User: What surface does this antibody Fv cover on its target, a HicB-like antitoxin domain protein?

Target: MVSYTVIIETGKHNCSAYCPDLPGVIATGRTQEETFENMKSAITFHLEGLLEDNQEIPTPVSKAKTIRISRKHLCETVPA

Starting design: VH: QITLKESGPTLVKPTQTLTLTCTFSGFGPGEGIGTVSWIRQPPGKALEWLASIGRLDTKLNNPSLKSRLTVTKDTSKNQVVLTMTNMDPVDTATYYCARVKRDTEGYLRLVIWGQGTLVTVSS VL: DIQMTQSPSSLSTSVGDRVTITCRASQDIRDYLAWYQQKPGKAPKLLIYAASKLESGVASRFSGSGSGTDFTFTISSLQPEDVATYFCQQTYNVSTTFGQGTKLEIK

Co-folded model of the target and the binder:
Amino acid sequence: MVSYTVIIETGKHNCSAYCPDLPGVIATGRTQEETFENMKSAITFHLEGLLEDNQEIPTPVSKAKTIRISRKHLCETVPA
Amino acid sequence: QITLKESGPTLVKPTQTLTLTCTFSGFGPGEGIGTVSWIRQPPGKALEWLASIGRLDTKLNNPSLKSRLTVTKDTSKNQVVLTMTNMDPVDTATYYCARVKRDTEGYLRLVIWGQGTLVTVSS
Amino acid sequence: DIQMTQSPSSLSTSVGDRVTITCRASQDIRDYLAWYQQKPGKAPKLLIYAASKLESGVASRFSGSGSGTDFTFTISSLQPEDVATYFCQQTYNVSTTFGQGTKLEIK
Repeated sequence: MVSYTVIIETGKHNCSAYCPDLPGVIATGRTQEETFENMKSAITFHLEGLLEDNQEIPTPVSKAKTIRISRKHLCETVPA
Repeated sequence: QITLKESGPTLVKPTQTLTLTCTFSGFGPGEGIGTVSWIRQPPGKALEWLASIGRLDTKLNNPSLKSRLTVTKDTSKNQVVLTMTNMDPVDTATYYCARVKRDTEGYLRLVIWGQGTLVTVSS
Repeated sequence: DIQMTQSPSSLSTSVGDRVTITCRASQDIRDYLAWYQQKPGKAPKLLIYAASKLESGVASRFSGSGSGTDFTFTISSLQPEDVATYFCQQTYNVSTTFGQGTKLEIK
């Protein structure tokens, strides 16, 4: 079992996904759900290709974290 | 050395299903079909990727054609089969199969191509 | 969908000349670009991948350069056997796309 972090980007007309630990593996879709499923297939396809050529599967080293920043704090006015 | 050859009908009627076969030969020790892509080229136009199938049968389809395409592999016959439903005259093209290699940098290479087969969809 | 535009669409030049063909991507594809040669009636042949890396067994007169959106394919000294159509391919995403090709002929 190996786990890779995937980043999904939403655009005006579609979504795309990439994987920081797997260069050159990018998928798109019309929704986030479709994009995720396409990316799962793309990653699996890529890893199969690496194994076909007796290459090592890259070790996942990326993690995703969400940081919340207050918009109110960023717009704070300096006191006179 | 590995070679690929496309085979199937050269003429298909509109609405019919096209079935094309890519036959592998010339395997060396420990070699097998591996990863295969199907690509077509309409007369006078750019090549268009259709679908791919990985060594362990993971499938990728061109989203513009996704519901029309099926790719399967028969290792006992050294074949990869493309099925494309609801053919239309705009699907007239030379169809190729190609063997695919990838590396850890993600560079995809279409390293061995078949000679191609022309499929005409008559009105 | 990433569109690939080649120029020129055709080229006629002399043996020994330097040949340059360009390929432009509709968005940044870094160096995920390959070049192929297809002689009339023959299967396509991979020449260059990763924009500039020569495939094994390919003659050193062929080369490639570029990154981002603008890419160049060069034949340093044209040989008679180089008459073919040349096309680029982006492999940046799984929905790979190709340029329309450049027909190369000898005067």

Model: It covers a helix face running from S41 to D53, with aromatic F45 beside acidic E48, E52 and D53, and a neighboring loop around G24 and I26. All structures and binding effects here are computed, not measured. Numbering is sequential along each chain. Antibody residues are marked heavy or light, and unmarked ones are the target's. Each step is compared with the baseline, the best design so far.

User: Is the light Y32T variant predicted to bind more strongly?

Model: No, it appears to bind more weakly. The CDR-L1 tyrosine lies against G24 and hydrogen-bonds to its backbone. Threonine is probably too short to do that, though the variant cannot be placed reliably.

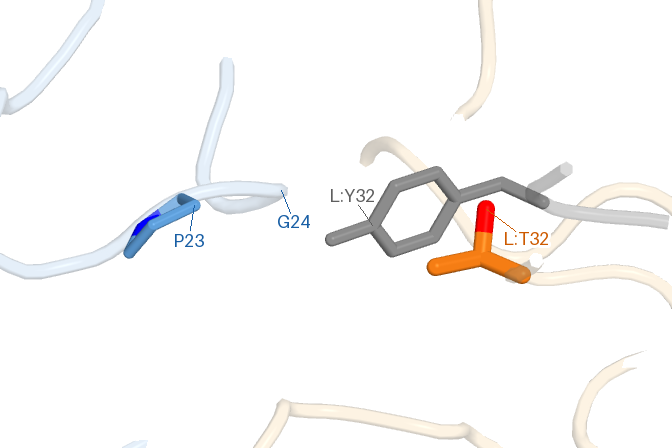
Light Y32T near P23 and G24, with the old side chain gray, the new one orange and target residues blue. Throughout, dashed lines are the polar contacts of just the one model drawn; only those that persist from model to model count as bonds in the text.

User: How's binding affected by light N93D?

Model: It isn't, really, in the prediction. The CDR-L3 asparagine rests on I26, while the similarly sized aspartate only skims I26, A27 and T28. The original contact seems to contribute little.

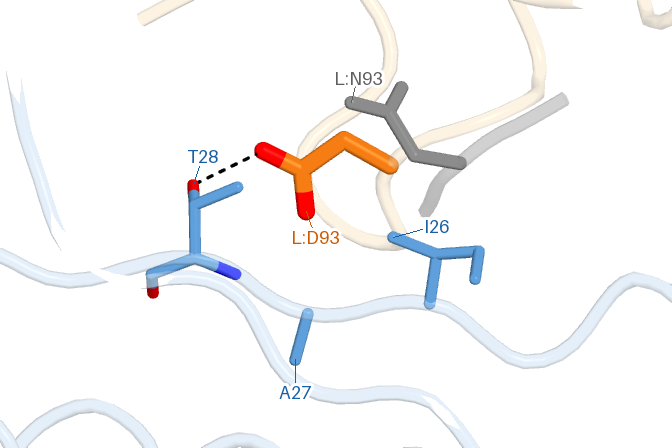
Light N93D beside target I26, A27 and T28.

User: Suppose heavy V100I were present. Would this be a poorer binder?

Model: No, it is predicted to be about as good as before. This CDR-H3 residue goes from grazing E52 to leaning on F45, while heavy T104 leaves L50. The gain and loss may cancel.

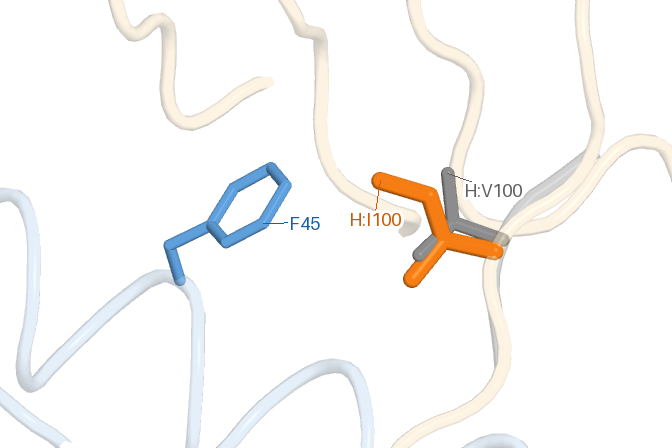
Heavy V100I beside target F45.

User: Are heavy L56G and heavy E105D together predicted to strengthen binding?

Model: No, the variant appears comparable. Glycine gives up leucine's packing against E48 but keeps the backbone hydrogen bond to it, and heavy R55 gains one to the L51 backbone. Either acid at heavy 105 just brushes P23 and G24.

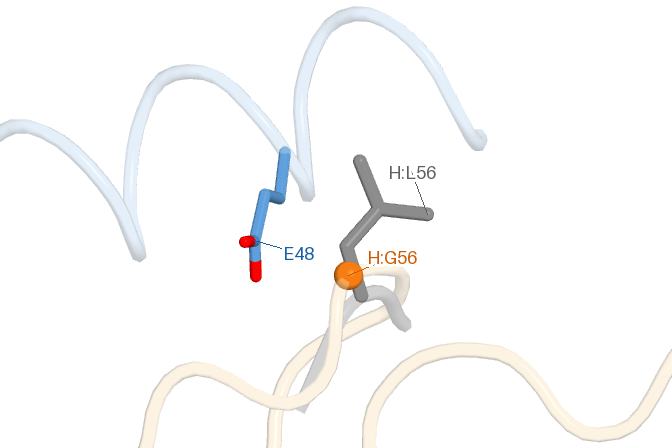
Heavy L56G beside target E48.

User: How does light Y92L affect binding?

Model: Hardly at all, as modelled. Leucine preserves the tyrosine's contact with I26 and adds G24, suggesting that this CDR-L3 position can manage without an aromatic ring.

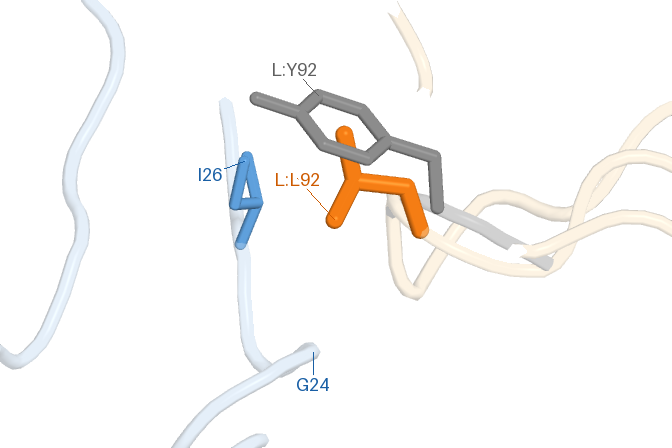
Light Y92L with target G24 and I26.

User: Would heavy T104Y make it a poorer binder?

Model: No, predicted binding is much the same. The larger side chain trades L50 for P58, and light N93 loses its packing against I26. Contact moves around without an evident benefit.

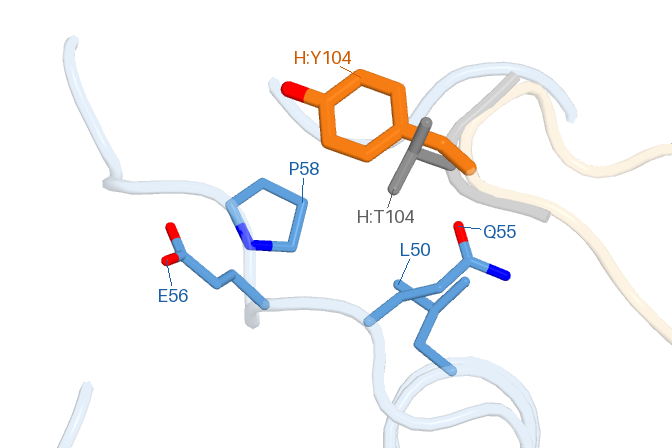
Heavy T104Y among target L50, Q55, E56 and P58.

User: Is heavy R55S predicted to bind the target more strongly?

Model: Yes, it appears to, and it becomes the baseline. Like arginine, this CDR-H2 serine touches E52 and hydrogen-bonds to E48 through its backbone. Heavy T58 gains its own backbone bond to E48, while heavy T104 leaves L50. Arginine might look ideal beside these acids, but it forms no salt bridge here, and a small residue may let the loop settle better against the helix.

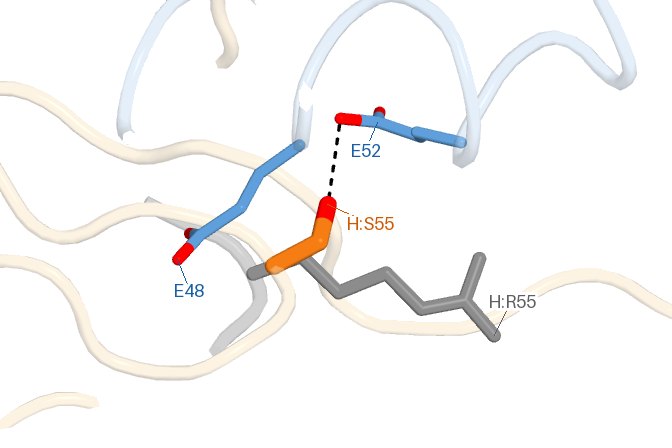
Heavy R55S with target E48 and E52.

User: How's binding affected by heavy G34T?

Model: Not appreciably, by prediction. Threonine in CDR-H1 presses against E52, which glycine scarcely reaches. Heavy K101 loses its salt bridges to E52 and D53, and heavy T58 its backbone bond to E48. Perhaps in compensation, heavy R99 pairs with D53 and heavy T104 returns to L50.

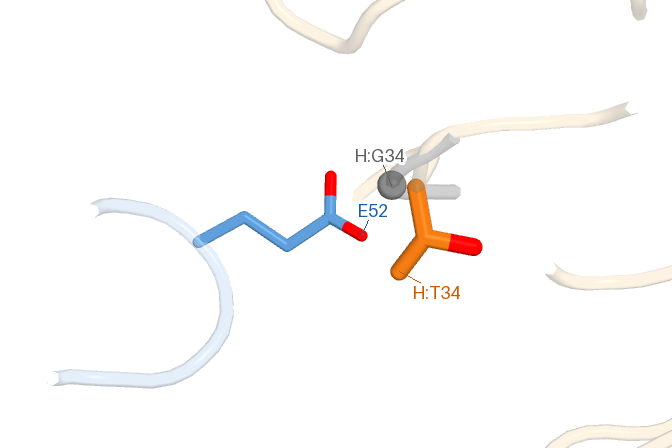
Heavy G34T beside target E52.

User: Suppose heavy S52N were present. Would binding suffer?

Model: No, it is expected to hold steady. Serine and asparagine both sit against F45. Heavy T58 again loses its backbone bond to E48, so that bond alone is unlikely to explain the benefit of heavy R55S.

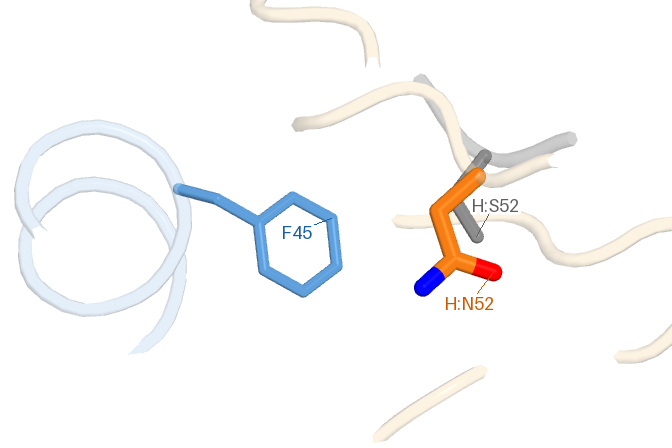
Heavy S52N beside target F45.

User: Is a variant with heavy T35S and heavy V100S predicted to bind more strongly?

Model: No, it appears weaker. Heavy T35 in CDR-H1 contacts F45 and hydrogen-bonds to E52 through backbone and side chain, whereas serine only grazes them. Heavy 100 stays marginal, and heavy K101 loses its salt bridge to E52. Threonine's methyl group may help seat the loop, but neither mutation can be blamed separately.

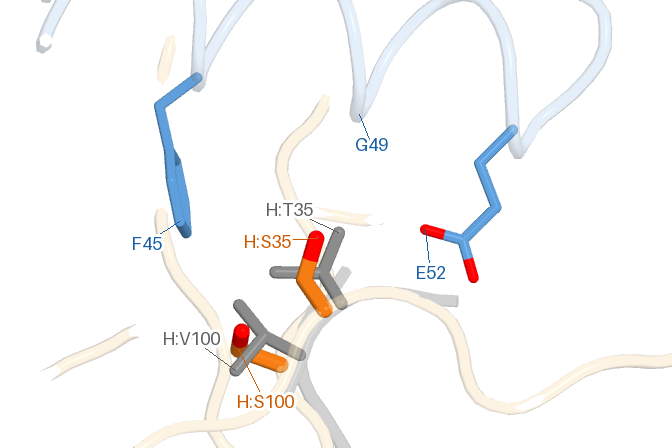
Heavy T35S and heavy V100S with target F45, G49 and E52.

User: What does heavy T58F do to binding?

Model: It weakens predicted binding greatly. This CDR-H2 threonine nestles among S41, T44 and F45 and hydrogen-bonds to E48. Phenylalanine has no hydroxyl and is probably too bulky for the site, although no dependable bound structure emerges to confirm that.

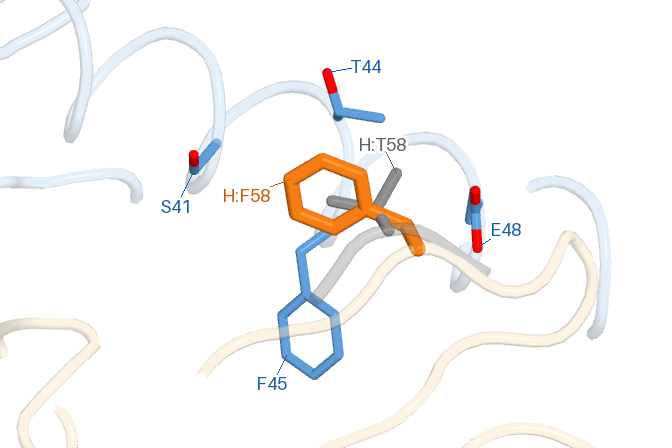
Heavy T58F among target S41, T44, F45 and E48.

User: With heavy E105G, would the antibody be a poorer binder?

Model: No, it is computed to be about as good. Glutamate and glycine alike sit at the fringe of P23 and G24, so the side chain seems dispensable.

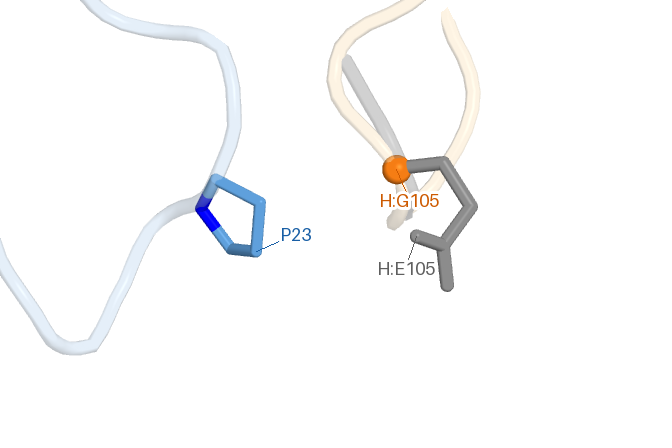
Heavy E105G near target P23.

User: Is the light N93W variant predicted to bind more strongly?

Model: Yes, it appears stronger, and the mutation joins heavy R55S in the baseline. Asparagine by now only brushes I26 and T28, while tryptophan lies against both. Heavy T104 regains L50, and light V94 lets go of A42. The broad ring plausibly covers surface that neither asparagine nor aspartate can.

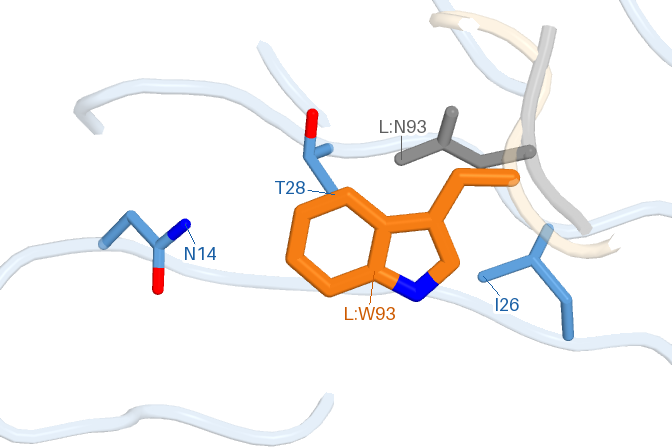
Light N93W with target N14, I26 and T28.

User: How's binding affected by light Y92V?

Model: Very negatively, according to the prediction. Valine still meets I26, but light W93 shifts from I26 to F45. Heavy R102 also turns to F45, abandoning its hydrogen bonds to G24 and H46. A short, beta-branched residue may support these neighbors poorly. The longer leucine is tolerated, though in a design without light W93.

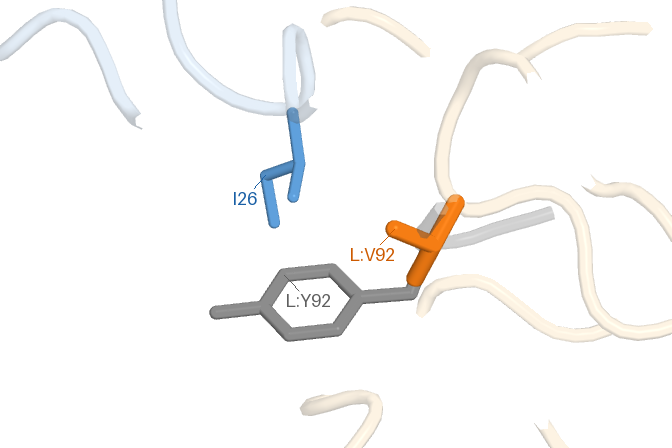
Light Y92V beside target I26.

User: Suppose heavy L60V were present. Would this be a poorer binder?

Model: Yes, a poorer one is predicted. Valine still touches S41 and F45 from CDR-H2, yet heavy S55 loses its backbone bond to E48, and heavy R102 its bond to G24. The local contacts don't explain the drop, though a shorter side chain could alter how the antibody sits.

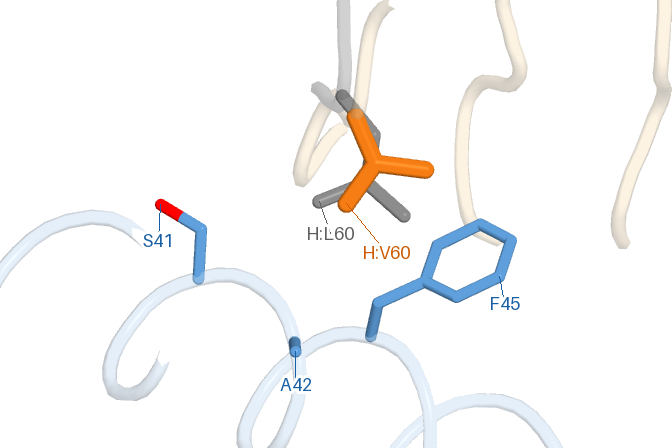
Heavy L60V with target S41, A42 and F45.

User: Is heavy D103A expected to bind more strongly?

Model: No, it appears to bind more weakly. Aspartate only skirts H46, L50 and Q55, and alanine just Q55. However, heavy R102 exchanges its G24 bond for contacts with G49 and D53, light Y92 picks up G24, and heavy S55 loses its hydrogen bonds to E48. The aspartate may matter mainly for shaping CDR-H3.

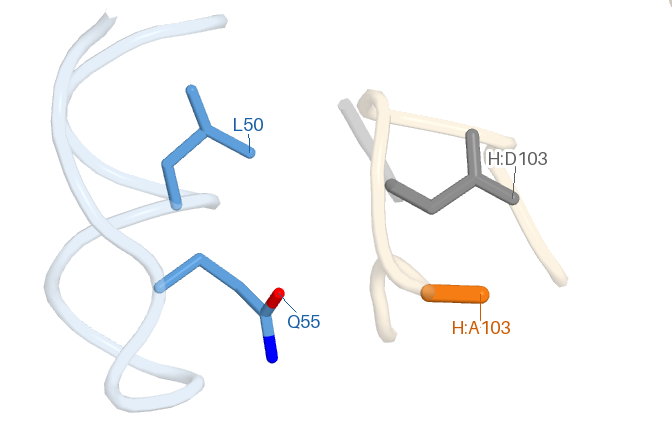
Heavy D103A near target L50 and Q55.

User: How's binding affected by heavy I53L with heavy R102K?

Model: Positively, in the prediction, and both enter the baseline. Heavy 53 hardly reaches F45 as either residue. Lysine at heavy 102 drops arginine's bond to the G24 backbone, keeps the packing and hydrogen bond with H46, and adds packing against F45. Light V94 also recovers A42. Lysine's slender chain may fit well beside these rings, but the gain belongs to the pair of mutations.

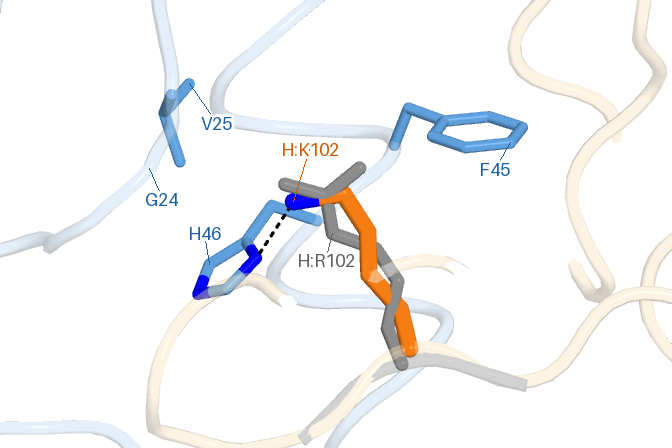
Heavy R102K with target G24, V25, F45 and H46.

User: Would adding heavy K101Y make a poorer binder?

Model: Yes, a far poorer one by prediction. The CDR-H3 lysine forms salt bridges with E52 and D53, while tyrosine merely rests on D53. Heavy T35 loses its backbone bond to E52 and light V94 leaves A42, although heavy R99 pairs with D53. Since heavy G34T breaks the same lysine bridges without evident cost, the ring's bulk probably matters alongside the lost charge.

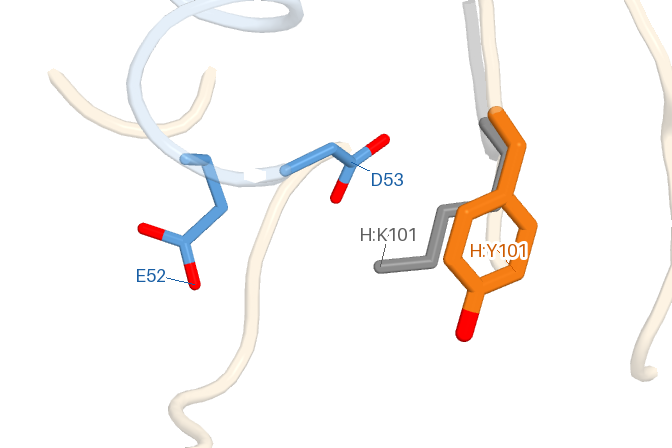
Heavy K101Y with target E52 and D53.

User: Which design ranks best overall?

Model: The one carrying heavy I53L, heavy R55S, heavy R102K and light N93W. It is predicted to bind far better than the start, with a confidently modelled interface.

Final design: VH: QITLKESGPTLVKPTQTLTLTCTFSGFGPGEGIGTVSWIRQPPGKALEWLASLGSLDTKLNNPSLKSRLTVTKDTSKNQVVLTMTNMDPVDTATYYCARVKKDTEGYLRLVIWGQGTLVTVSS VL: DIQMTQSPSSLSTSVGDRVTITCRASQDIRDYLAWYQQKPGKAPKLLIYAASKLESGVASRFSGSGSGTDFTFTISSLQPEDVATYFCQQTYWVSTTFGQGTKLEIK

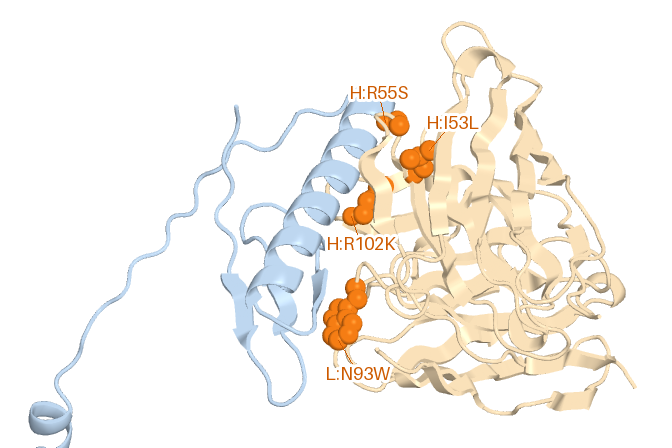
The whole final complex, with the target pale blue, the binder pale orange and side chains that differ from the start as orange spheres.

User: What does this target want from a binder?

Model: Along the helix, the predictions favor compact polar residues that combine packing with hydrogen bonds: threonine at heavy 35 and 58, and serine at heavy 55. They favor leucine at heavy 60 over S41 and F45, and positive charge facing E52 and D53, supplied by heavy R99 and heavy K101. Heavy K102 suits F45 and H46, at least when accompanied by heavy L53.

At the target's loop, they favor broad side chains, with light Y32 on G24, light Y92 on I26 and light W93 across I26 and T28, while light V94 pairs with the I26 backbone.

They argue against bulky rings at heavy 58 and 101, and against short, beta-branched residues at light 32, light 92 and heavy 60. They also favor keeping heavy D103, even though it makes little direct contact with the target.